The target was the bacterial phosphocarrier protein HPr, with the sequence: MYEKTTKIINPTGLHARPASDFVKAAGKYKSEITVSNLESGVSCSAKSIIMILTLGLANGNRVKISAEGEDERKAVEGLVALIDSGIGE

The starting design was an antibody Fv, with the sequences: VH: EVQLVQSGAEVKKPGASVKVSCKASGYLSDDLEIHWVRQAPGQGLEWIGGILLFGGVPFYRRKFQGRVTMTADTSTSTVYMELSSLRSEDTAVYYCAREDFKEGYYLDYWGQGTLVTVSS VL: DVQVTQSPSSLSASVGDRVTITCRSSQSIEYPIGLDPVSWYLHKPGKAPQLLIYEASKRASGVPDRFSGSGSGTDFTLTISSLQPEDFATYYCQQHYLSVETFGQGTKVEIK

Structure prediction before any mutation:
């Protein structure tokens, strides 16, 4: 298992379009990936757009990305980098 | 097999609004996005925006923000695009297209297109 | 804002010719996972666009082997190895990088 924490920088949070791009990217990894909203204590699969949107990741929320599988390190590093980029915002 | 069937051609005056429908003849799951793309006469393809079917959550290209509204009615397997404050340069063929999250990053099924003509 | 530019804007070719079309993005569009979110479409008048290539190099189902895609980062290429009569059309690249999706301006392939 590998995990890292970062912060949501999108002004309106991880909403529809950036959430969609995040989930699509997560789907390309083989590992099981969990996203945790550290403010609410709720977690979900990174590969479900429905669950990610209901997670309620707002601007400034701390988020933990956890992965387990053969590409777990690449998955966490890649998805954290994507979050840190603002996902096109 | 998925087929997207769009509503018929429209003729509108400047300043009016148009609402184009896109009905799926297969299944619609919440894991889909429906995108809208147009082509004006003599021009290339232009992406307008899309809608994530889960929750009916739209996203728009900045150029169209404030003039476009996209909605979904899952009970009828239909999505809609409404464009307001029409101008002559909005004359185009409007396409709906599906993006499946399984494959991602491309539009695999397209509607037949809807001609919208804006003329005085 | 990522923009994509196709070249050439048009070309004339004969059946059997090898055709190459390029698509250049204004910045690198590679996702951190090594994915290039570029697709290629064929469009004929009166018809809906048809997907040919996705993820820069993957051929869509049912697309003939004469169509291939290549490239990464900023430079992407569609190649038709031996042009057929049904291939005279306009070709578009599309980038899907992050929140804004854009099409190239198109390349019209005409019969010589």
């Amino acid at each position: 298992m590998y995990e890292k924490t970062t912060k949501i920088i999108n002004p309106t949070g991880l909403h529809a379009r950036p959430a969609s791009d995040f989930v699509k990217a997560a789907g390309k990894y083989k590992s099981e990936i969990t996203v945790s909203n550290l403010e609410s204590g709720v977690s979900c699969s990174a590969k479900s757009i429905i669950m990610i949107l209901t997670l309620g990741l707002a601007n400034g929320n701390r988020v933990k990305i956890s992965a387990e599988g053969e590409d777990e390190r690449k998955a966490v590093e890649g998805l954290v980098a994507l979050i840190d980029s603002g996902i096109g915002e | 097999e998925v087929q997207l069937v769009q509503s018929g051609a429209e003729v509108k005056k400047p300043g009016a609004s148009v609402k184009v429908s896109c009905k799926a003849s297969g299944y619609l799951s919440d894991d889909l996005e429906i995108h809208w793309v147009r082509q004006a006469p003599g021009q290339g393809l232009e992406w307008i925006g899309g809608i994530l079917l889960f929750g009916g959550v739209p996203f728009y290209r900045r150029k169209f923000q404030g003039r476009v509204t996209m909605t979904a009615d899952t009970s009828t397997s239909t999505v809609y695009m409404e464009l307001s404050s029409l101008r002559s340069e909005d004359t185009a063929v409007y396409y709906c297209a599906r993006e499946d999250f399984k494959e991602g990053y491309y539009l695999d099924y397209w509607g037949q297109g809807t001609l919208v003509t804006v003329s005085s | 804002d990522v923009q994509v530019t196709q070249s050439p804007s048009s070309l004339s070719a004969s059946v059997g010719d090898r055709v190459t079309i390029t698509c250049r993005s204004s910045q690198s569009i590679e996702y951190p996972i090594g994915l290039d979110p570029v697709s290629w479409y064929l469009h004929k008048p009166g018809k809906a666009p048809q997907l040919l290539i996705y993820e820069a190099s993957k051929r869509a189902s049912g697309v003939p082997d004469r169509f291939s895609g290549s490239g990464s980062g900023t430079d992407f290429t569609l190649t038709i190895s031996s042009l057929q009569p049904e291939d005279f059309a306009t070709y578009y690249c599309q980038q899907h990088y992050l929140s804004v999706e854009t099409f190239g301006q198109g390349t019209k392939v005409e019969i010589k």

Residues are numbered sequentially along each chain, not by an antibody scheme, and those given without a chain name belong to HPr. The site was largely helical, and combined charged residues (R17, D21, K24 and K28) with two mostly nonpolar patches. Heavy-chain CDR-H2 covered the patch formed by A16, I49, I50 and L53, while light-chain CDR-L1 lay against the other, around Y29 and L82. Glutamates from both chains paired with the basic residues. All structures and binding outcomes described here came from computational prediction, and none was measured. Each mutant was made from, and compared with, the working design, meaning the best design up to that point.

Heavy-chain E33D/F54Y was predicted to bind much more weakly than the starting design. The glutamate had formed salt bridges with R17 and K24 and a hydrogen bond with S20, and the phenylalanine had rested on I50 and L53. The mutant could not be placed reliably on HPr. A shorter aspartate might fail to span these polar partners, although the two substitutions were not separated.

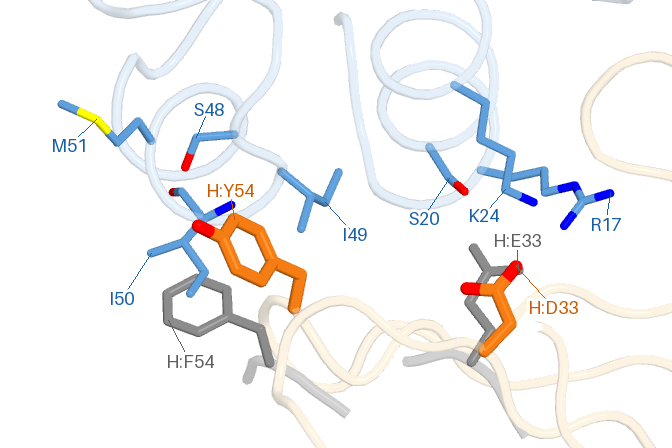
Heavy-chain E33D/F54Y is overlaid on the working design near R17, S20, K24 and I50, with old side chains in gray, new ones in orange and HPr residues in blue. These views use one predicted model apiece and draw its polar contacts as dashes; only those that persist from model to model count as bonds in the text.

Combining heavy-chain L52G with light-chain Y31N was computed to be strongly unfavorable. The leucine had contacted I49 and the tyrosine L82, so the pair removed hydrophobic surface from both patches at once. That loss was a plausible cause, but no dependable model of the complex emerged to support it.

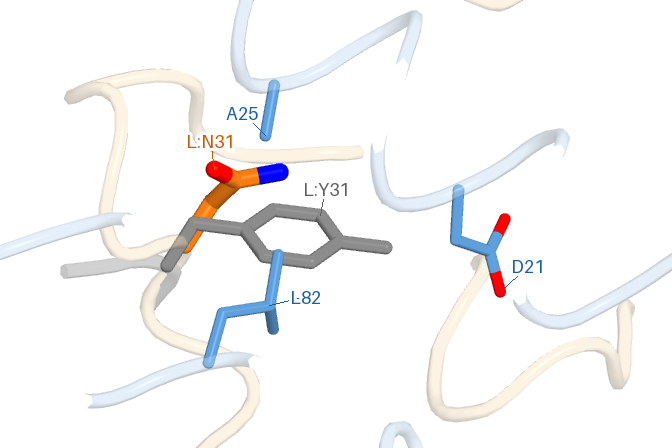
Light-chain Y31N is superimposed on the working design beside D21, A25 and L82.

Heavy-chain V57I left predicted binding essentially unchanged and was not retained. Isoleucine touched A16 just as valine had, and its extra carbon found no new partner.

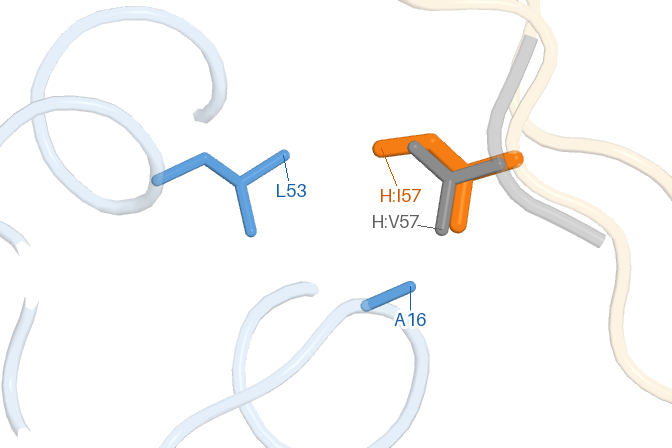
Heavy-chain V57I is shown with A16 and L53.

Heavy-chain F54Y/Y105F was likewise computed to be neutral, and the starting design remained in place. The new tyrosine preserved the contacts with I50 and L53. In CDR-H3, phenylalanine gave up a hydrogen bond to the A25 backbone but lay against K24, A25 and K28, while light-chain S99 gained contacts with R17 and D21. Tolerance of heavy-chain F54Y here suggested that heavy-chain E33D had been the costlier half of the first mutant.

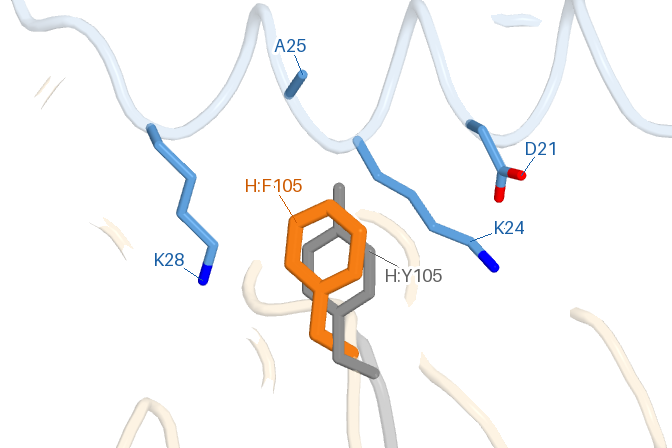
Heavy-chain Y105F is shown among D21, K24, A25 and K28.

With heavy-chain D30Y/L52Q, the modelled interaction became much weaker. The original residues had touched I50 and I49, respectively, and the mutant's binding geometry was uncertain. A polar amide may have suited I49 poorly, although the bulky tyrosine in CDR-H1 could also have been responsible.

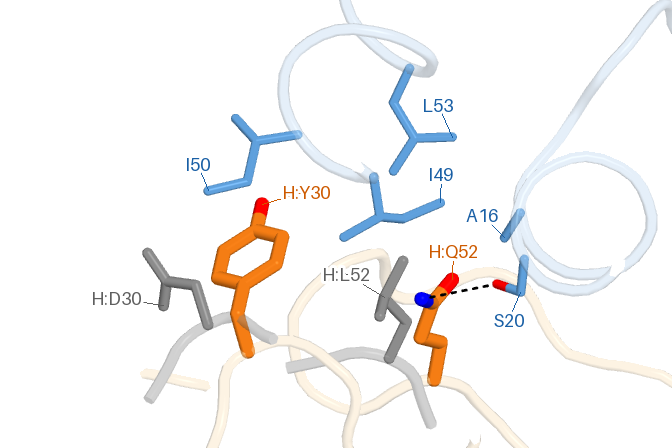
Heavy-chain D30Y/L52Q is shown near A16, S20, I49, I50 and L53.

Heavy-chain F54L alone was predicted to bind more weakly. It removed the ring that had covered I50 and L53, and the new contacts could not be assigned with confidence. Since leucine is also nonpolar, hydrophobicity alone appeared insufficient at this position.

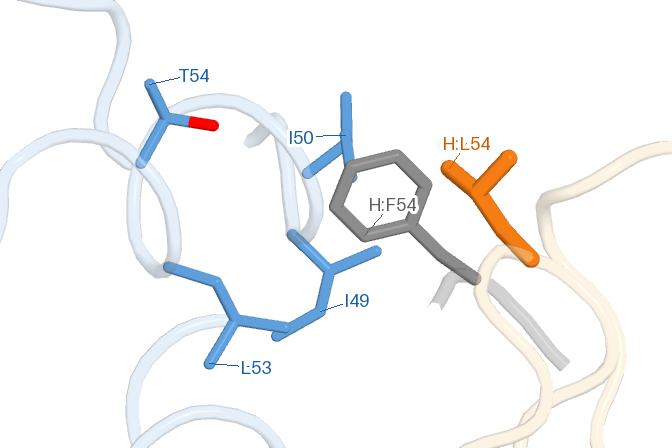
Heavy-chain F54L is shown beside I49, I50, L53 and T54.

Heavy-chain E99G together with light-chain E101D was computed to be unfavorable. These glutamates, in CDR-H3 and CDR-L3, had formed salt bridges with K24 and R17, respectively. Removing one carboxylate and shortening the reach of the other probably impaired the charge pairing, though the model was too uncertain to show this.

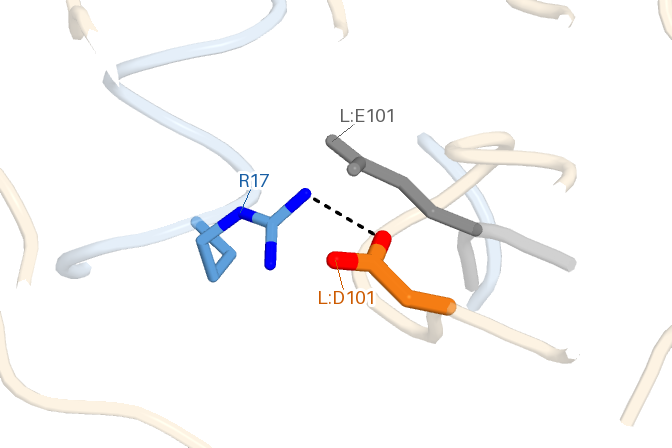
Light-chain E101D is shown with R17.

Heavy-chain F54V/V57L was predicted to bind more tightly and became the working design. Valine contacted I49 and I50, where phenylalanine had contacted I50 and L53, and the new leucine reached L53 while keeping A16. The neighbors thus seemed to share the patch differently, a longer side chain compensating for a smaller one, although neither could be credited alone. The gain came despite lost contacts between heavy-chain F101 and S20 and between light-chain Y31 and L82.

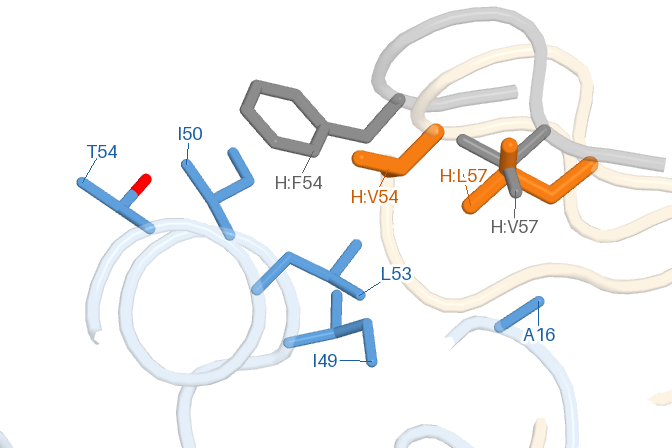
Heavy-chain F54V/V57L is shown with A16, I49, I50 and L53.

The modelled interaction weakened sharply with heavy-chain L57I/F59L. The leucine had spanned A16 and L53, and the phenylalanine had lain against R17; no reliable arrangement was obtained for their replacements. An aromatic face is a good partner for arginine, so its loss may have mattered. Isoleucine had been tolerated earlier, but alongside the larger heavy-chain F54.

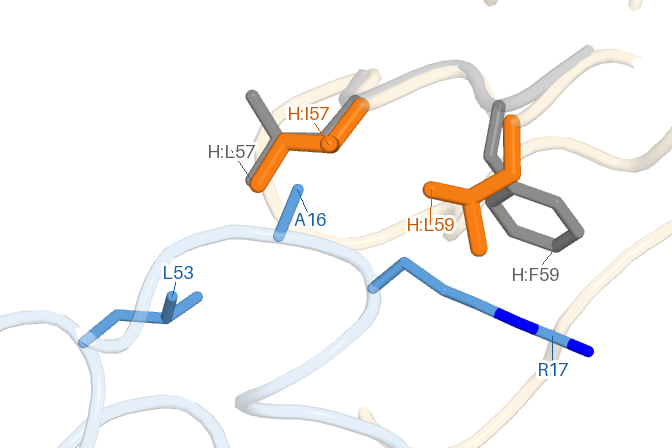
Heavy-chain L57I/F59L is overlaid on the working design near A16, R17 and L53.

Heavy-chain F101I was computed to be strongly favorable and was carried forward. This CDR-H3 position touched V23, K24 and I49 both before and after the substitution, and heavy-chain L52 gained a contact with A16. The contacts alone did not explain so large an effect. The compact, branched isoleucine may have fitted better against the helices and let the neighboring loop settle closer.

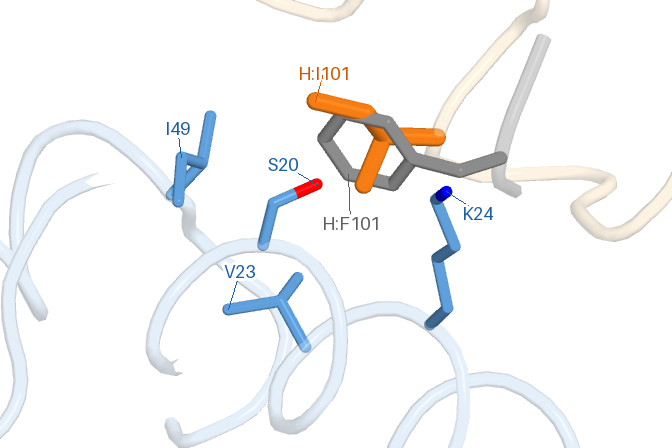
Heavy-chain F101I is shown among S20, V23, K24 and I49.

The heavy-chain E99W mutant was predicted to bind far more weakly. Tryptophan still lay against K24, but the salt bridge was gone, and an added contact between light-chain S99 and R17 did not compensate. As the earlier glycine mutant had hinted, K24 appeared to need an opposing charge here.

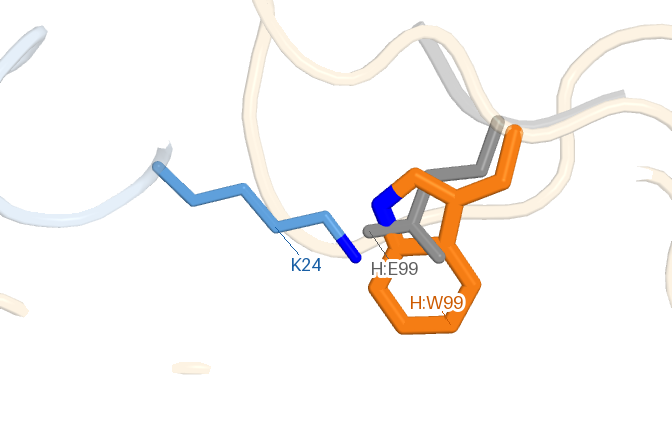
Heavy-chain E99W is shown beside K24.

Light-chain P32I/L35F strengthened the modelled interaction, and both CDR-L1 substitutions entered the working design. Proline had touched G78 and A81, whereas isoleucine met A81 and L82. Phenylalanine extended the leucine's contact with K28 to A25 and Y29. Light-chain I33 exchanged its packing against K28 and Y29 for a backbone hydrogen bond with Y29, and farther away heavy-chain L57 lost contact with L53. Fuller coverage of the second nonpolar patch was a likely source of the joint benefit.

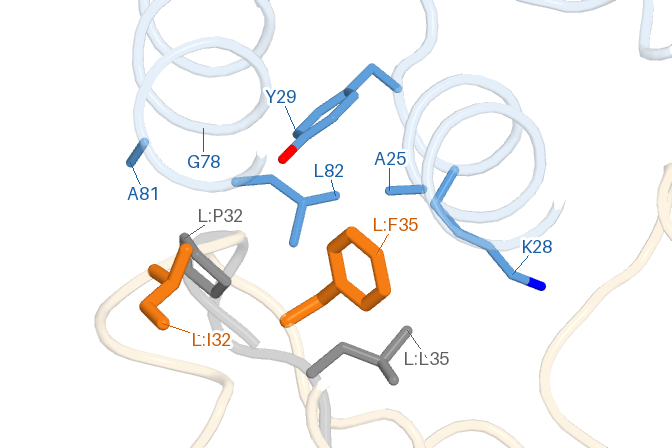
Light-chain P32I/L35F is shown with A25, K28, Y29, G78, A81 and L82.

Light-chain G34P/S99D was computed to be unfavorable. Proline touched Y29 but lacked the glycine's backbone hydrogen bond to K74. In CDR-L3, serine had been hydrogen-bonded to R17, D21 and the I87 backbone, whereas aspartate only contacted G88. Either loss could have contributed, and the new carboxylate may also have been repelled by D21.

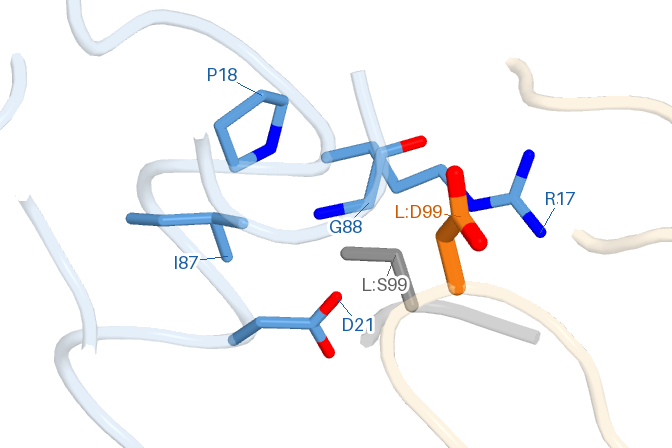
Light-chain S99D is shown near R17, D21, I87 and G88.

Pairing heavy-chain I101M with light-chain E55K made the modelled interaction much weaker. Methionine retained V23, K24 and I49 and added S20, although heavy-chain L52 lost A16 and S20. The lysine in CDR-L2 found no stable partner in place of the salt bridge to K28, and heavy-chain E103 lost its backbone hydrogen bond to the same residue. Charge reversal was the more obvious liability, but a cost from methionine could not be excluded.

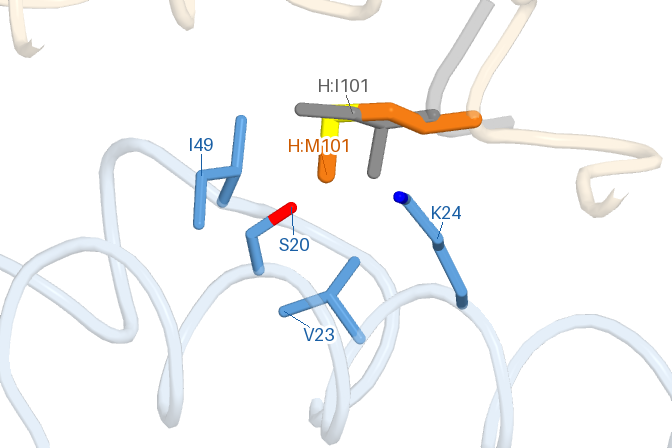
Heavy-chain I101M is shown with S20, V23, K24 and I49.

Much weaker binding was also predicted for heavy-chain L52N with light-chain E101Q. Leucine had nestled against A16, S20 and I49, while asparagine only grazed I49. The neutral glutamine made no lasting contact with R17, which also lost its salt bridge to heavy-chain E33, and heavy-chain V54 parted from I49 and L53. Nonpolar packing and charge pairing therefore seemed to have suffered together.

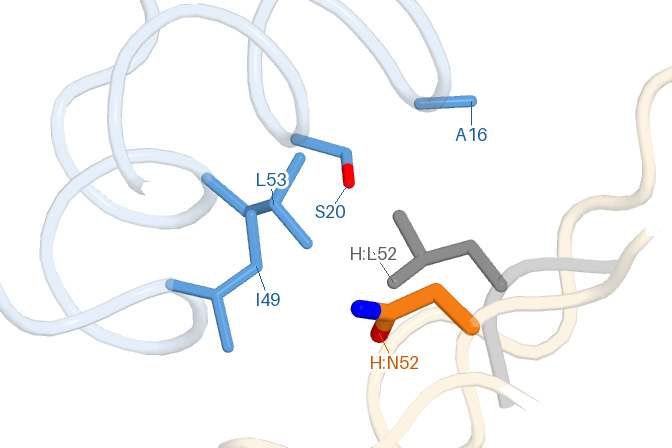
Heavy-chain L52N is shown among A16, S20, I49 and L53.

Light-chain H96Y was computed to be unfavorable. Histidine had formed a hydrogen bond with D21, and tyrosine kept this while adding bonds to R17 and K24. However, heavy-chain Y105 lost its packing against A25, light-chain I33 left L82, and light-chain G34 lost its bond to K74. The larger ring in CDR-L3 apparently gained local contacts at the expense of the wider fit.

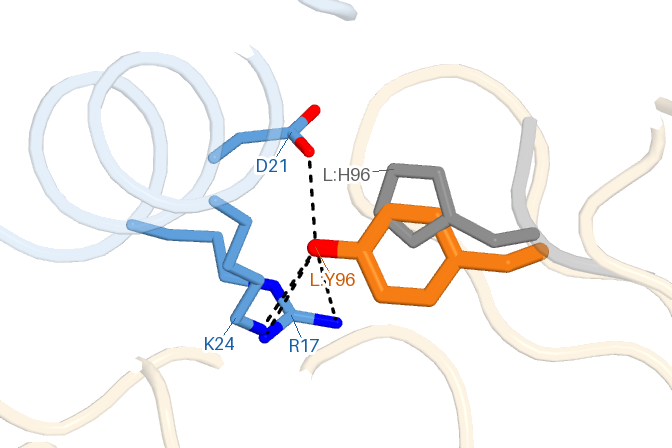
Light-chain H96Y is shown with R17, D21 and K24.

Light-chain V100L made no appreciable difference to predicted binding and was not adopted. Both side chains only brushed R17, consistent with a peripheral position.

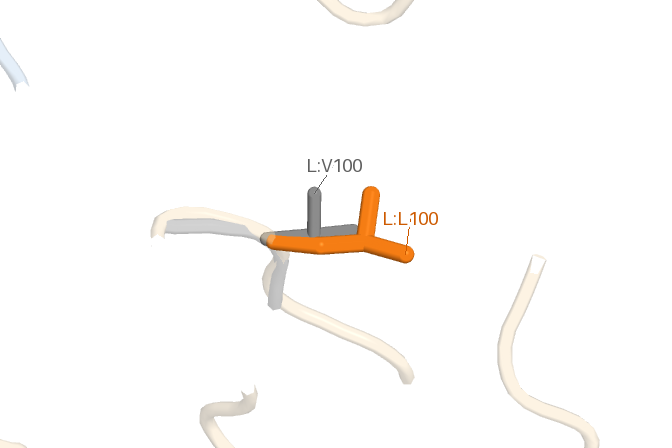
Light-chain V100L is shown with no HPr residue close enough to be drawn.

Heavy-chain L57M combined with light-chain H96K was predicted to bind more weakly. Methionine kept A16 and reached L53, but lysine replaced the hydrogen bond to D21 with a positive charge close to R17 and K24. The salt bridge between heavy-chain E33 and R17 disappeared, as did CDR-L1 contacts with A81 and Y29. Repulsion was the likelier explanation, although the lysine was not examined alone.

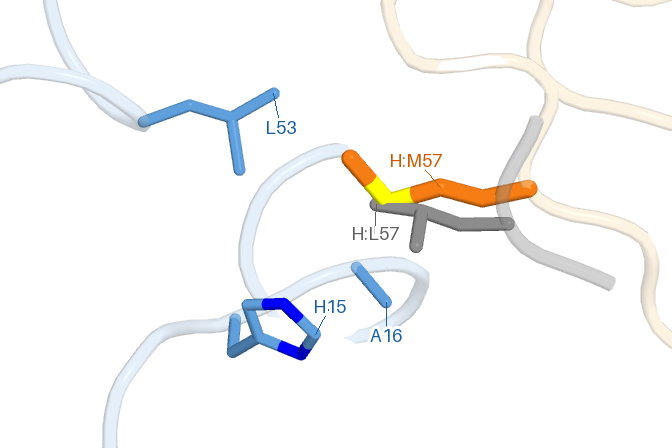
Heavy-chain L57M is shown beside H15, A16 and L53.

The best design overall carried heavy-chain F54V/V57L/F101I and light-chain P32I/L35F, and was predicted to bind much more tightly than the starting design. Its sequences were: VH: EVQLVQSGAEVKKPGASVKVSCKASGYLSDDLEIHWVRQAPGQGLEWIGGILLVGGLPFYRRKFQGRVTMTADTSTSTVYMELSSLRSEDTAVYYCAREDIKEGYYLDYWGQGTLVTVSS VL: DVQVTQSPSSLSASVGDRVTITCRSSQSIEYIIGFDPVSWYLHKPGKAPQLLIYEASKRASGVPDRFSGSGSGTDFTLTISSLQPEDFATYYCQQHYLSVETFGQGTKVEIK

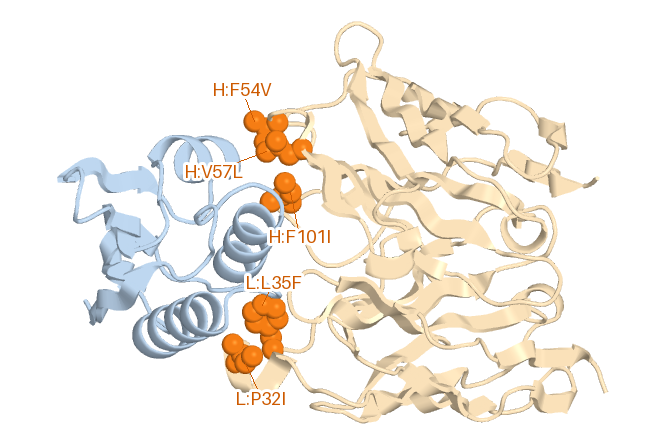
The whole final complex is shown with HPr in pale blue, the Fv in pale orange and the side chains that differ from the starting design as orange spheres.

Taken together, the predictions favored a binder that met the basic residues of HPr with glutamates: heavy-chain E33 against R17 and K24, heavy-chain E99 against K24, light-chain E101 against R17 and light-chain E55 against K28. Every mutant that altered one of these was computed to be unfavorable, although only heavy-chain E99 was changed alone. Near D21, the models preferred the modest polar side chains of light-chain H96 and S99.

On nonpolar surfaces, shape appeared to matter more than bulk. The clearest preference was for isoleucine at heavy-chain position 101, against V23, K24 and I49. The favored CDR-H2 combined aliphatic heavy-chain L52, V54 and L57 over A16, I49 and L53 with aromatic heavy-chain F59 against R17, while light-chain I32 and F35 together covered the patch around Y29 and L82. The predictions argued against shortening, neutralizing or reversing the acidic side chains, against glycine or polar residues at heavy-chain position 52, and against added charge or bulk near D21, even where a larger residue made more local contacts.